The target is an XRE family transcriptional regulator.

Target sequence: MISNLIKNDIERNPRMKRTYQDQDEALEFAMAVVKLRDELGWSQRKLADALGKPQSTIARIENGDSKPNLDTMEAIARVTNKQLKIAYI

Starting binder: MSIAEELYEIFADFDGTSPGYGSGRAFVERFLRLAERRGLTDLQLVINAYNKVDLLVLRLEYRRAPPAEIERAKATRAGLAALVERKRREQ

Folding the sequences together gives this model.
Amino acid sequence: MISNLIKNDIERNPRMKRTYQDQDEALEFAMAVVKLRDELGWSQRKLADALGKPQSTIARIENGDSKPNLDTMEAIARVTNKQLKIAYI
Amino acid sequence: MSIAEELYEIFADFDGTSPGYGSGRAFVERFLRLAERRGLTDLQLVINAYNKVDLLVLRLEYRRAPPAEIERAKATRAGLAALVERKRREQ
């Protein structure tokens, strides 16, 4: 785990905090979407079609290349009949 | 050796890339473009690359991909971890 290296880099370069947070959040969303699709037995295409989005949109989220915004996460919850739970920690 | 050359070397054995990630060359080019756009240091760039390959490993394991694909991704992750450590020491 390279978390200590990230913590140290933030101490030296405070501007990097947001960048590392974005990376970490993108990874969390990626795995959440992968797990959700697997639970439902849905393909990336089926999820994308339900959202009215290109398949590449889902692929980028699952690859960690794009962090979905709240509107996208809410739409995913709606089309999959799931509840989006949000907490500050 | 430039950071680009180091990354291409680490990704040389990335053949048989997982669907959705493309070839090793394409992977490296995306990392280099990000670093240029965001002004990342070499260390910060390699940390980003490590995190992306780590996600790939987790994803491959979750979907029970062929073992050869998982092992290639793990080998790439290990190479990136070593590069992260070397760049950390150079600071």
């Amino acid at each position: 785990m390279i978390s200590n290296l990230i913590k140290n880099d933030i101490e030296r370069n405070p501007r990097m905090k947001r960048t590392y947070q974005d990376q970490d959040e993108a990874l969390e969303f990626a795995m959440a979407v992968v797990k959700l699709r697997d639970e439902l037995g849905w393909s990336q295409r089926k999820l994308a079609d339900a959202l009215g989005k290109p398949q590449s949109t889902i692929a980028r989220i699952e690859n960690g290349d794009s962090k979905p915004n709240l509107d996208t996460m809410e739409a995913i919850a709606r089309v999959t009949n799931k509840q989006l739970k949000i907490a500050y920690i | 050796m430039s950071i680009a050359e180091e990354l291409y070397e680490i990704f040389a054995d990335f053949d048989g890339t997982s669907p959705g990630y493309g070839s090793g060359r394409a992977f490296v080019e995306r990392f280099l473009r990000l670093a240029e756009r965001r002004g990342l240091t070499d260390l910060q760039l390699v940390i980003n690359a490590y995190n992306k390959v780590d996600l790939l490993v987790l994803r491959l394991e979750y979907r029970r991909a062929p073992p050869a694909e998982i092992e290639r991704a793990k080998a790439t992750r290990a190479g990136l971890a070593a590069l992260v450590e070397r760049k950390r020491r150079e600071q």

Every structure and binding outcome here is predicted by computation, and none has been measured.

## Round 1: Y21→R

The binder's Y21 sits in a loop and rests against target N63. With Y21→R, binding is expected to be about the same, and the starting design remains the incumbent. The arginine finds no lasting partner, and binder G20 loses its backbone hydrogen bond to N63, suggesting that these loop contacts contribute little.

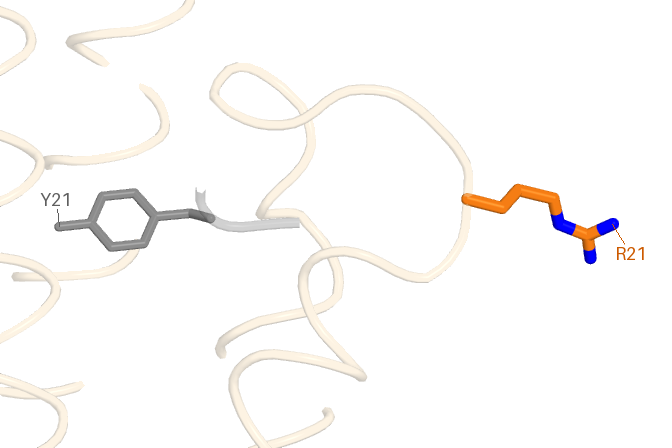
Y21→R, with the old binder overlaid on the new pose, shows the old side chain in gray and the new in orange, while target residues, otherwise blue, are too distant to appear. Throughout, dashed lines are the polar contacts of just the one model drawn; the discussion ignores those that don't recur across predictions.

## Round 2: F31→E and L58→K

F31, in binder helix 2, has no steady target contact, while L58, in helix 3, grazes target M31. The variant is expected to be a stronger binder and becomes the incumbent. K58 still grazes M31, and E31 sits near the like-charged target D65. Binder R63 is no longer close to target R37, which may ease repulsion, but the contacts offer no clear explanation.

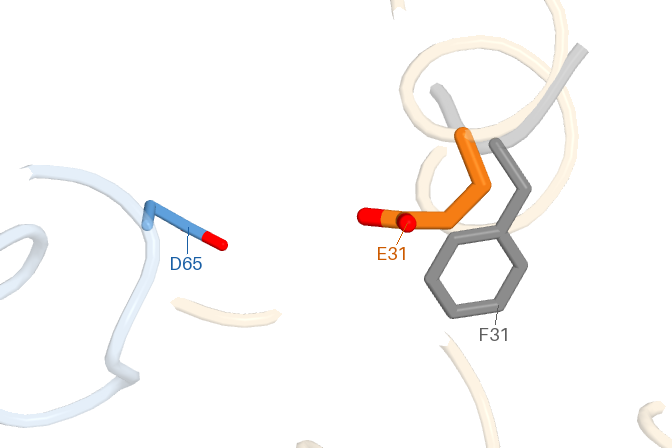
F31→E is shown beside target D65.

## Round 3: Y62→N and Q91→S

Y62, in helix 3, lies against target K35 and D38 and hydrogen-bonds to D38. The binder's terminal Q91 hydrogen-bonds to target R12. A far weaker binder is expected, so both edits are dropped. The complex cannot be modelled with confidence. Losing the tyrosine's broad surface is a plausible cause, though the two effects cannot be separated.

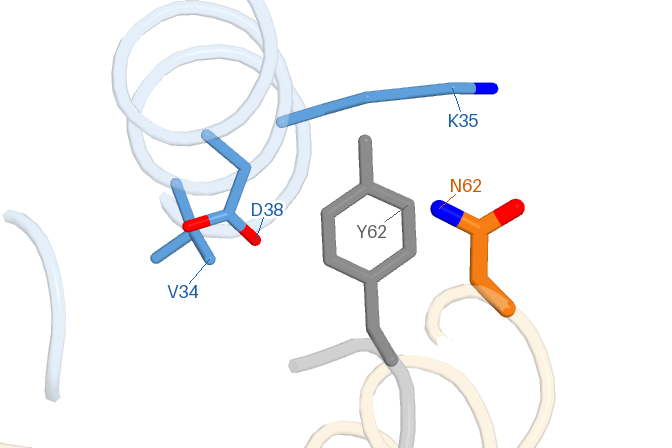
Y62→N is shown with target V34, K35 and D38.

## Round 4: Q44→H and Y50→K

Both edits fall in helix 3, where Q44 touches target D9 and M16, hydrogen-bonding to D9, and Y50 leans on target I2. This pair is expected to make a much weaker binder, and the incumbent stands. No reliable binding arrangement emerges. Histidine may miss glutamine's hydrogen bond, or lysine's charge may sit poorly against the nonpolar I2.

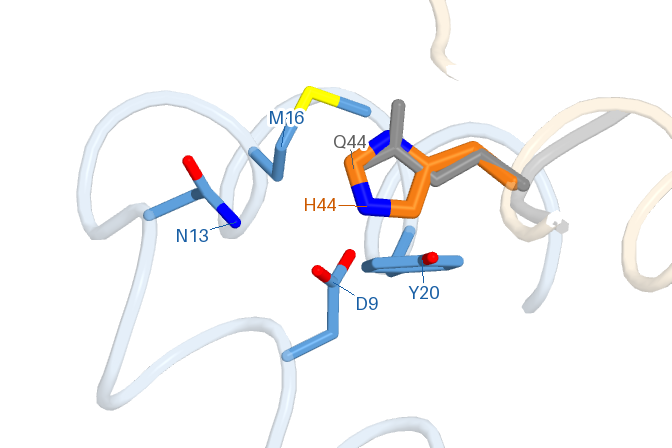
Q44→H appears with target D9, N13, M16 and Y20.

## Round 5: N51→Y

N51, midway along helix 3, contacts target L27. The tyrosine variant is expected to be a weaker binder and is set aside. Its ring reaches target I2, I6, Q23 and L27, but binder Q44 loses its packing against target D9. The added bulk may disturb the neighboring fit even as it makes new contacts.

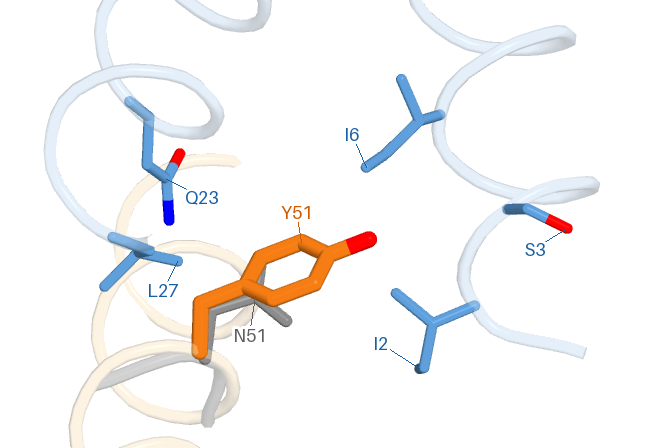
N51→Y appears among target I2, I6, Q23 and L27.

## Round 6: K52→N

K52, in helix 3, forms a salt bridge with target D65. With asparagine there, the design is expected to be a far weaker binder, so lysine stays. The variant has no confident placement on the target. Because this edit stands alone, it points to K52 as an anchor, probably through a charge pairing that a short, neutral amide cannot supply.

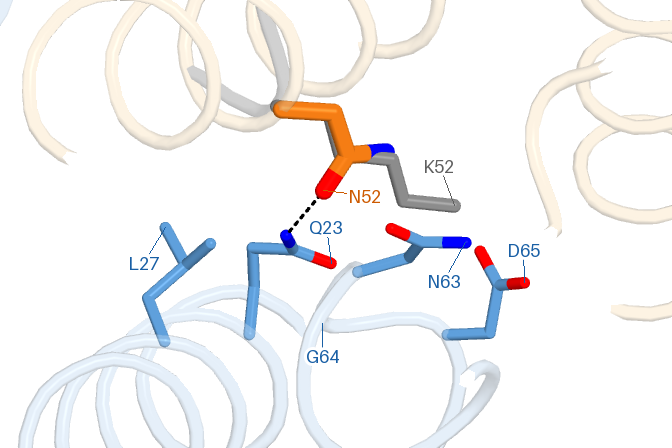
K52→N is shown with target Q23, L27, N63, G64 and D65.

## Round 7: L34→R

L34, in binder helix 2, makes no consistent contact with the target. L34→R is expected to give a stronger binder and is carried forward. The arginine hydrogen-bonds to the backbone of target D65. Its length and polar tip likely let it reach a partner unavailable to leucine.

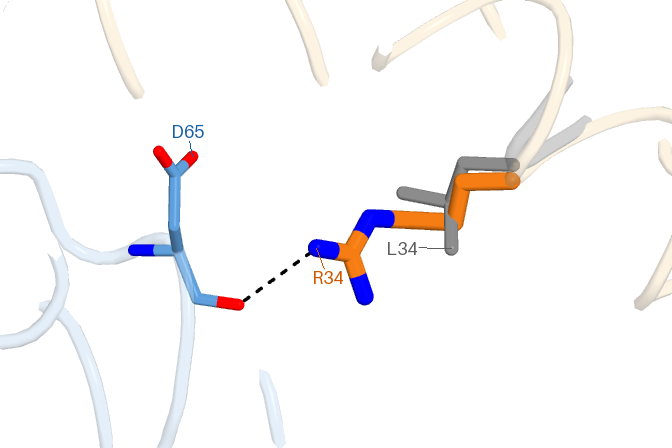
L34→R is shown next to target D65.

## Round 8: Q44→E and K58→R

In helix 3, Q44 hydrogen-bonds to target D9 and touches target M16, while K58 brushes target M31. The expectation is a weaker binder, and neither edit is kept. R58 packs more fully against M31, and E44 retains M16 but puts a negative charge beside D9. Trading a hydrogen bond for repulsion probably outweighs any improved packing.

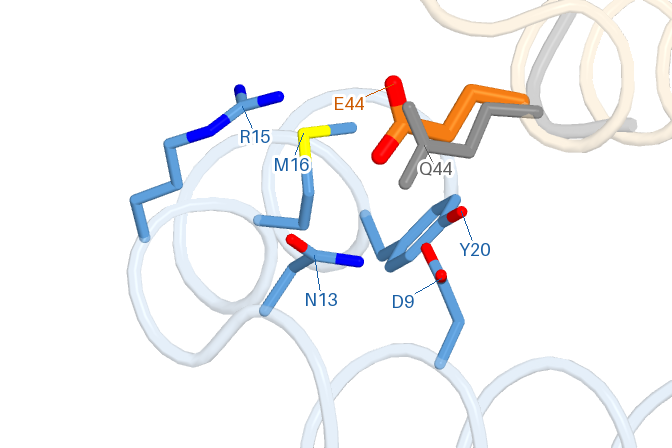
Q44→E appears with target D9, N13, R15, M16 and Y20.

## Round 9: Y21→E

The binder's loop residue Y21 still rests on target N63. The glutamate variant is expected to be neither a stronger nor a weaker binder, leaving the incumbent in place. E21 only skims N63, and binder G20 loses its hydrogen bond to that residue. Since either charge is tolerated, position 21 appears peripheral.

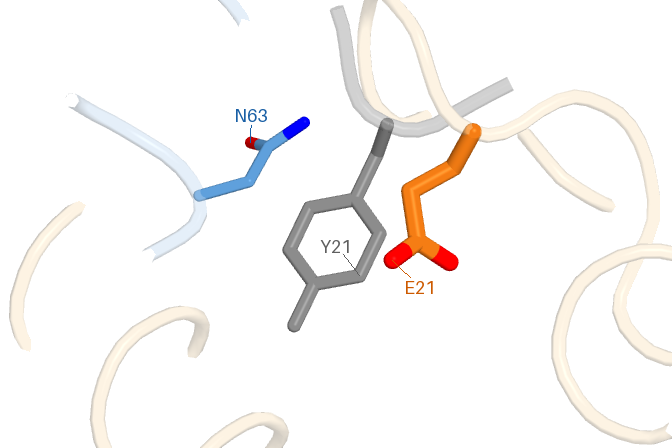
Y21→E is shown beside target N63.

## Round 10: I47→R and R59→H

On helix 3, I47 packs against target I6. R59 touches target V34 and hydrogen-bonds to target N63 and the backbone of target E62. Together the edits are expected to yield a much weaker binder and are discarded. No dependable pose is found. Burying a charge against I6 could be costly, as could shortening residue 59, but neither effect is isolated.

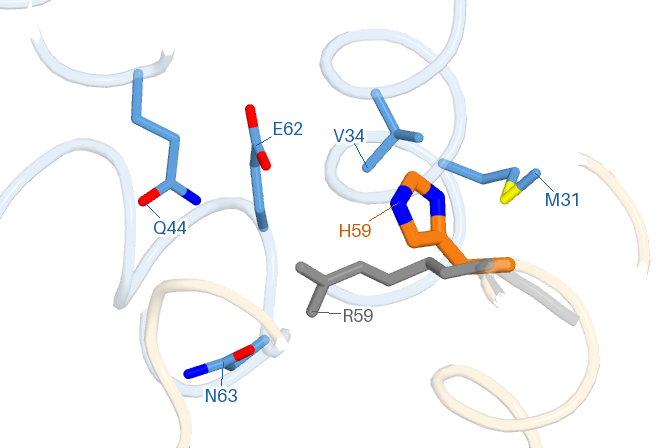
R59→H, with the variant overlaid on the incumbent's pose, appears with target M31, V34, E62 and N63.

## Round 11: V84→A

V84, in binder helix 4, sits against target I2. A stronger binder is expected from V84→A, which joins the incumbent. Alanine only lightly touches target I2 and L5, but binder I47 now packs against L5, N51 meets target Q23, and Y21 hydrogen-bonds to the backbone of target N63. A smaller side chain may let the rest of the interface settle closer.

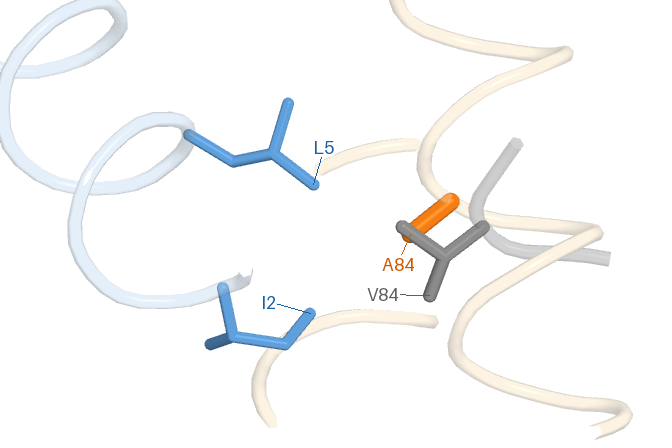
V84→A is shown with target I2 and L5.

## Round 12: Q44→L and Q91→F

Q44 in helix 3 hydrogen-bonds to target D9, and the terminal Q91 does likewise to target R12. The result is expected to be a far weaker binder, so the incumbent holds. L44 lies against target M16, T19 and Y20 but leaves D9, while F91 packs against R12 and bonds to it through the backbone. Losing D9 is a likely cause, consistent with the other replacements of Q44, although each comes with a second edit.

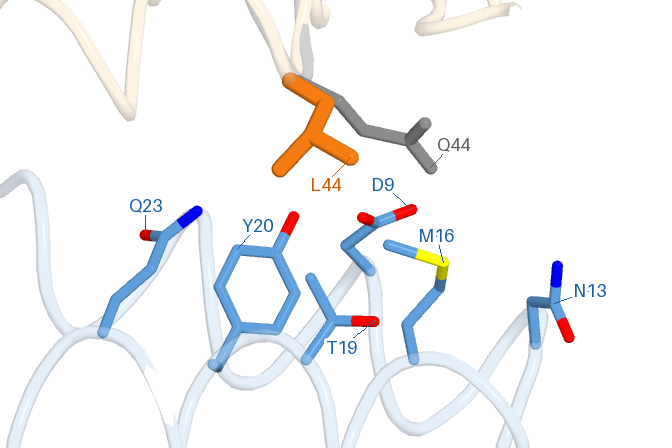
Q44→L appears with target D9, M16, T19 and Y20.

## Round 13: L55→N and R88→I

L55, in helix 3, nestles among target L27, A30, M31 and N63, and R88, in helix 4, contacts target L5. This variant is expected to be a weaker binder and is not retained. I88 preserves the L5 contact, whereas N55 keeps only L27, adding a hydrogen bond to its backbone. A small polar residue probably covers this largely nonpolar patch too poorly.

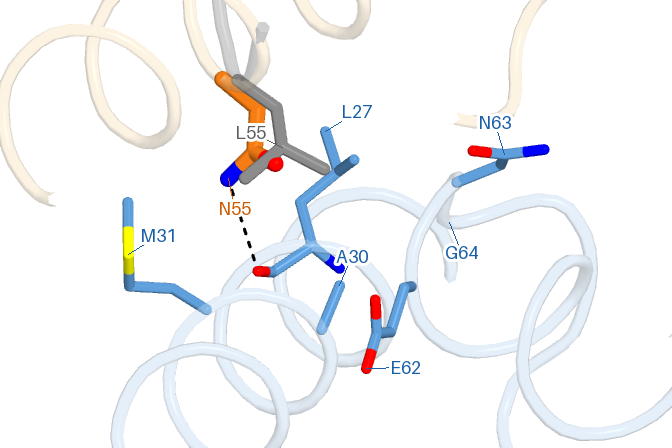
L55→N is shown among target L27, A30, M31 and N63.

## Round 14: L55→Y and R59→I

L55 occupies that same patch, while R59, a helical turn away, contacts target V34 and E62 and bonds to the E62 backbone. The pair is expected to produce a far stronger binder, which becomes the incumbent. Y55 keeps leucine's partners, adds E62, and hydrogen-bonds to the backbones of target A30 and E62. I59 merely grazes target M31, and binder R63 gains a salt bridge with target D38 while nearing the like-charged target R37. Tyrosine's combination of ring and hydroxyl plausibly drives the gain, but the credit belongs to the pair.

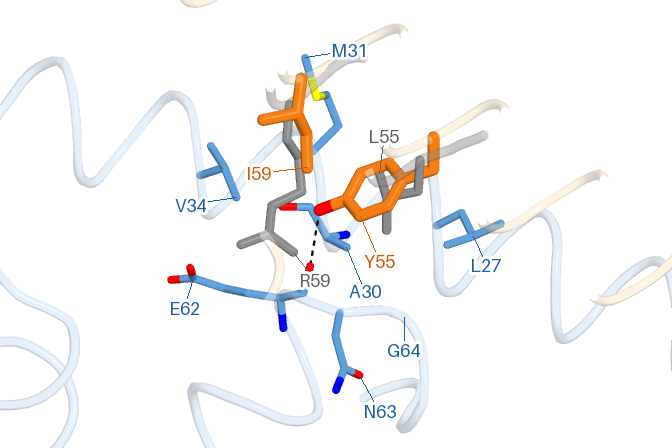
L55→Y and R59→I appear with target L27, A30, M31, V34, E62 and N63.

## Round 15: E85→A

E85, in helix 4, makes glancing contact with target M1 and L5. An equally strong binder is expected, or nearly so, and the incumbent is unchanged. A85 still brushes L5, suggesting that the glutamate adds little at this edge of the interface.

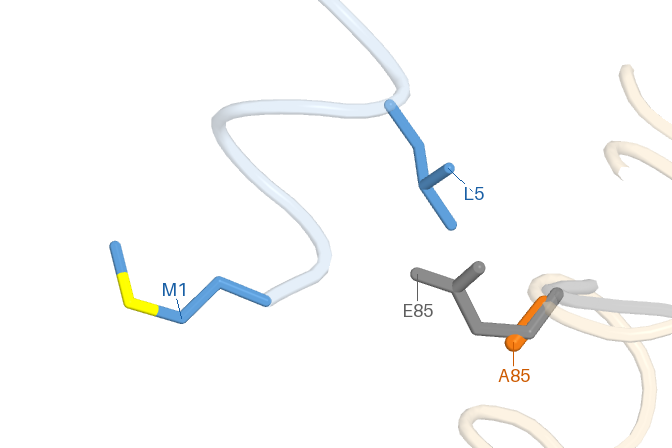
E85→A is shown beside target M1 and L5.

## Round 16: Y55→V

The binder's Y55 spans target L27, A30, M31, E62 and N63 and bonds to the target backbone. With valine, the design is expected to be a weaker binder, so tyrosine remains. V55 reaches only L27 and M31 and loses the hydrogen bonds. This lone edit supports the inference that tyrosine's reach, its hydroxyl, or both matter here.

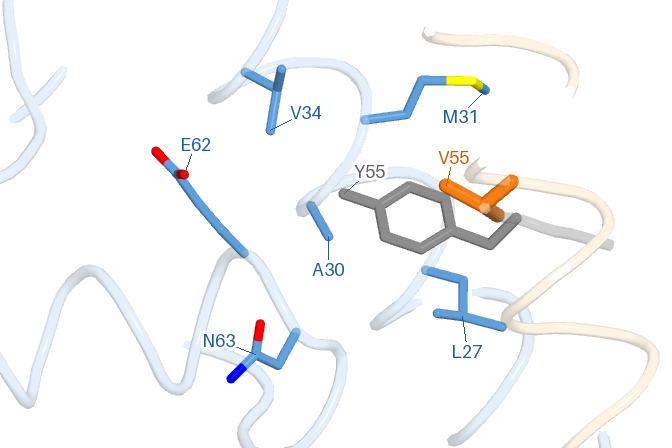
Y55→V appears among target L27, A30, M31, E62 and N63.

## Round 17: Y50→V

Y50, in helix 3, leans on target I2. Expected binding is essentially unchanged, and the incumbent keeps its tyrosine. Valine also packs against I2, so a modest nonpolar surface seems sufficient at this position.

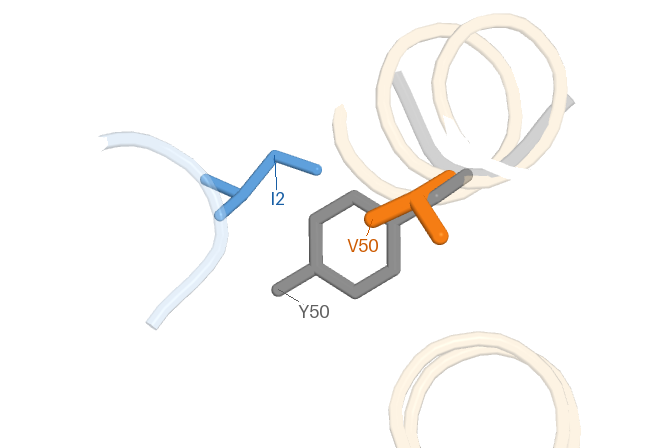
Y50→V is shown next to target I2.

## What the predictions favor

The best design overall is the incumbent from round 14, carrying F31→E, L34→R, L55→Y, L58→K, R59→I and V84→A. It is expected to be a far stronger binder than the starting design, and its interface is modelled with confidence.

Final binder: MSIAEELYEIFADFDGTSPGYGSGRAFVERELRRAERRGLTDLQLVINAYNKVDYLVKILEYRRAPPAEIERAKATRAGLAALAERKRREQ

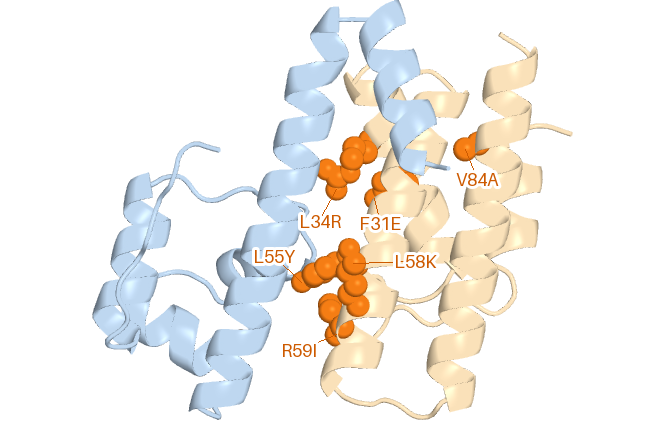
The whole final complex shows the target in pale blue and the binder in pale orange, with side chains that differ from the start as orange spheres.

The predictions favor an interface carried by binder helix 3. The clearest preferences are lysine at 52, paired with target D65, and tyrosine at 55, covering target L27, A30 and M31 while bonding to the target backbone. Support comes from arginine at 34, which also forms a salt bridge with D65 in the final model, and from a small residue at 84.

Paired edits suggest, less firmly, keeping glutamine at 44 for target D9, a nonpolar residue at 47 for target I6, and tyrosine at 62 against target K35 and D38. Binder positions 21 and 85 appear tolerant, and 50 accepts a smaller nonpolar side chain.

The predictions disfavor a short neutral residue at 52, a bulky ring at 51 and a small side chain at 55. An acid facing target D9 or a charge against target I6 is probably best avoided as well.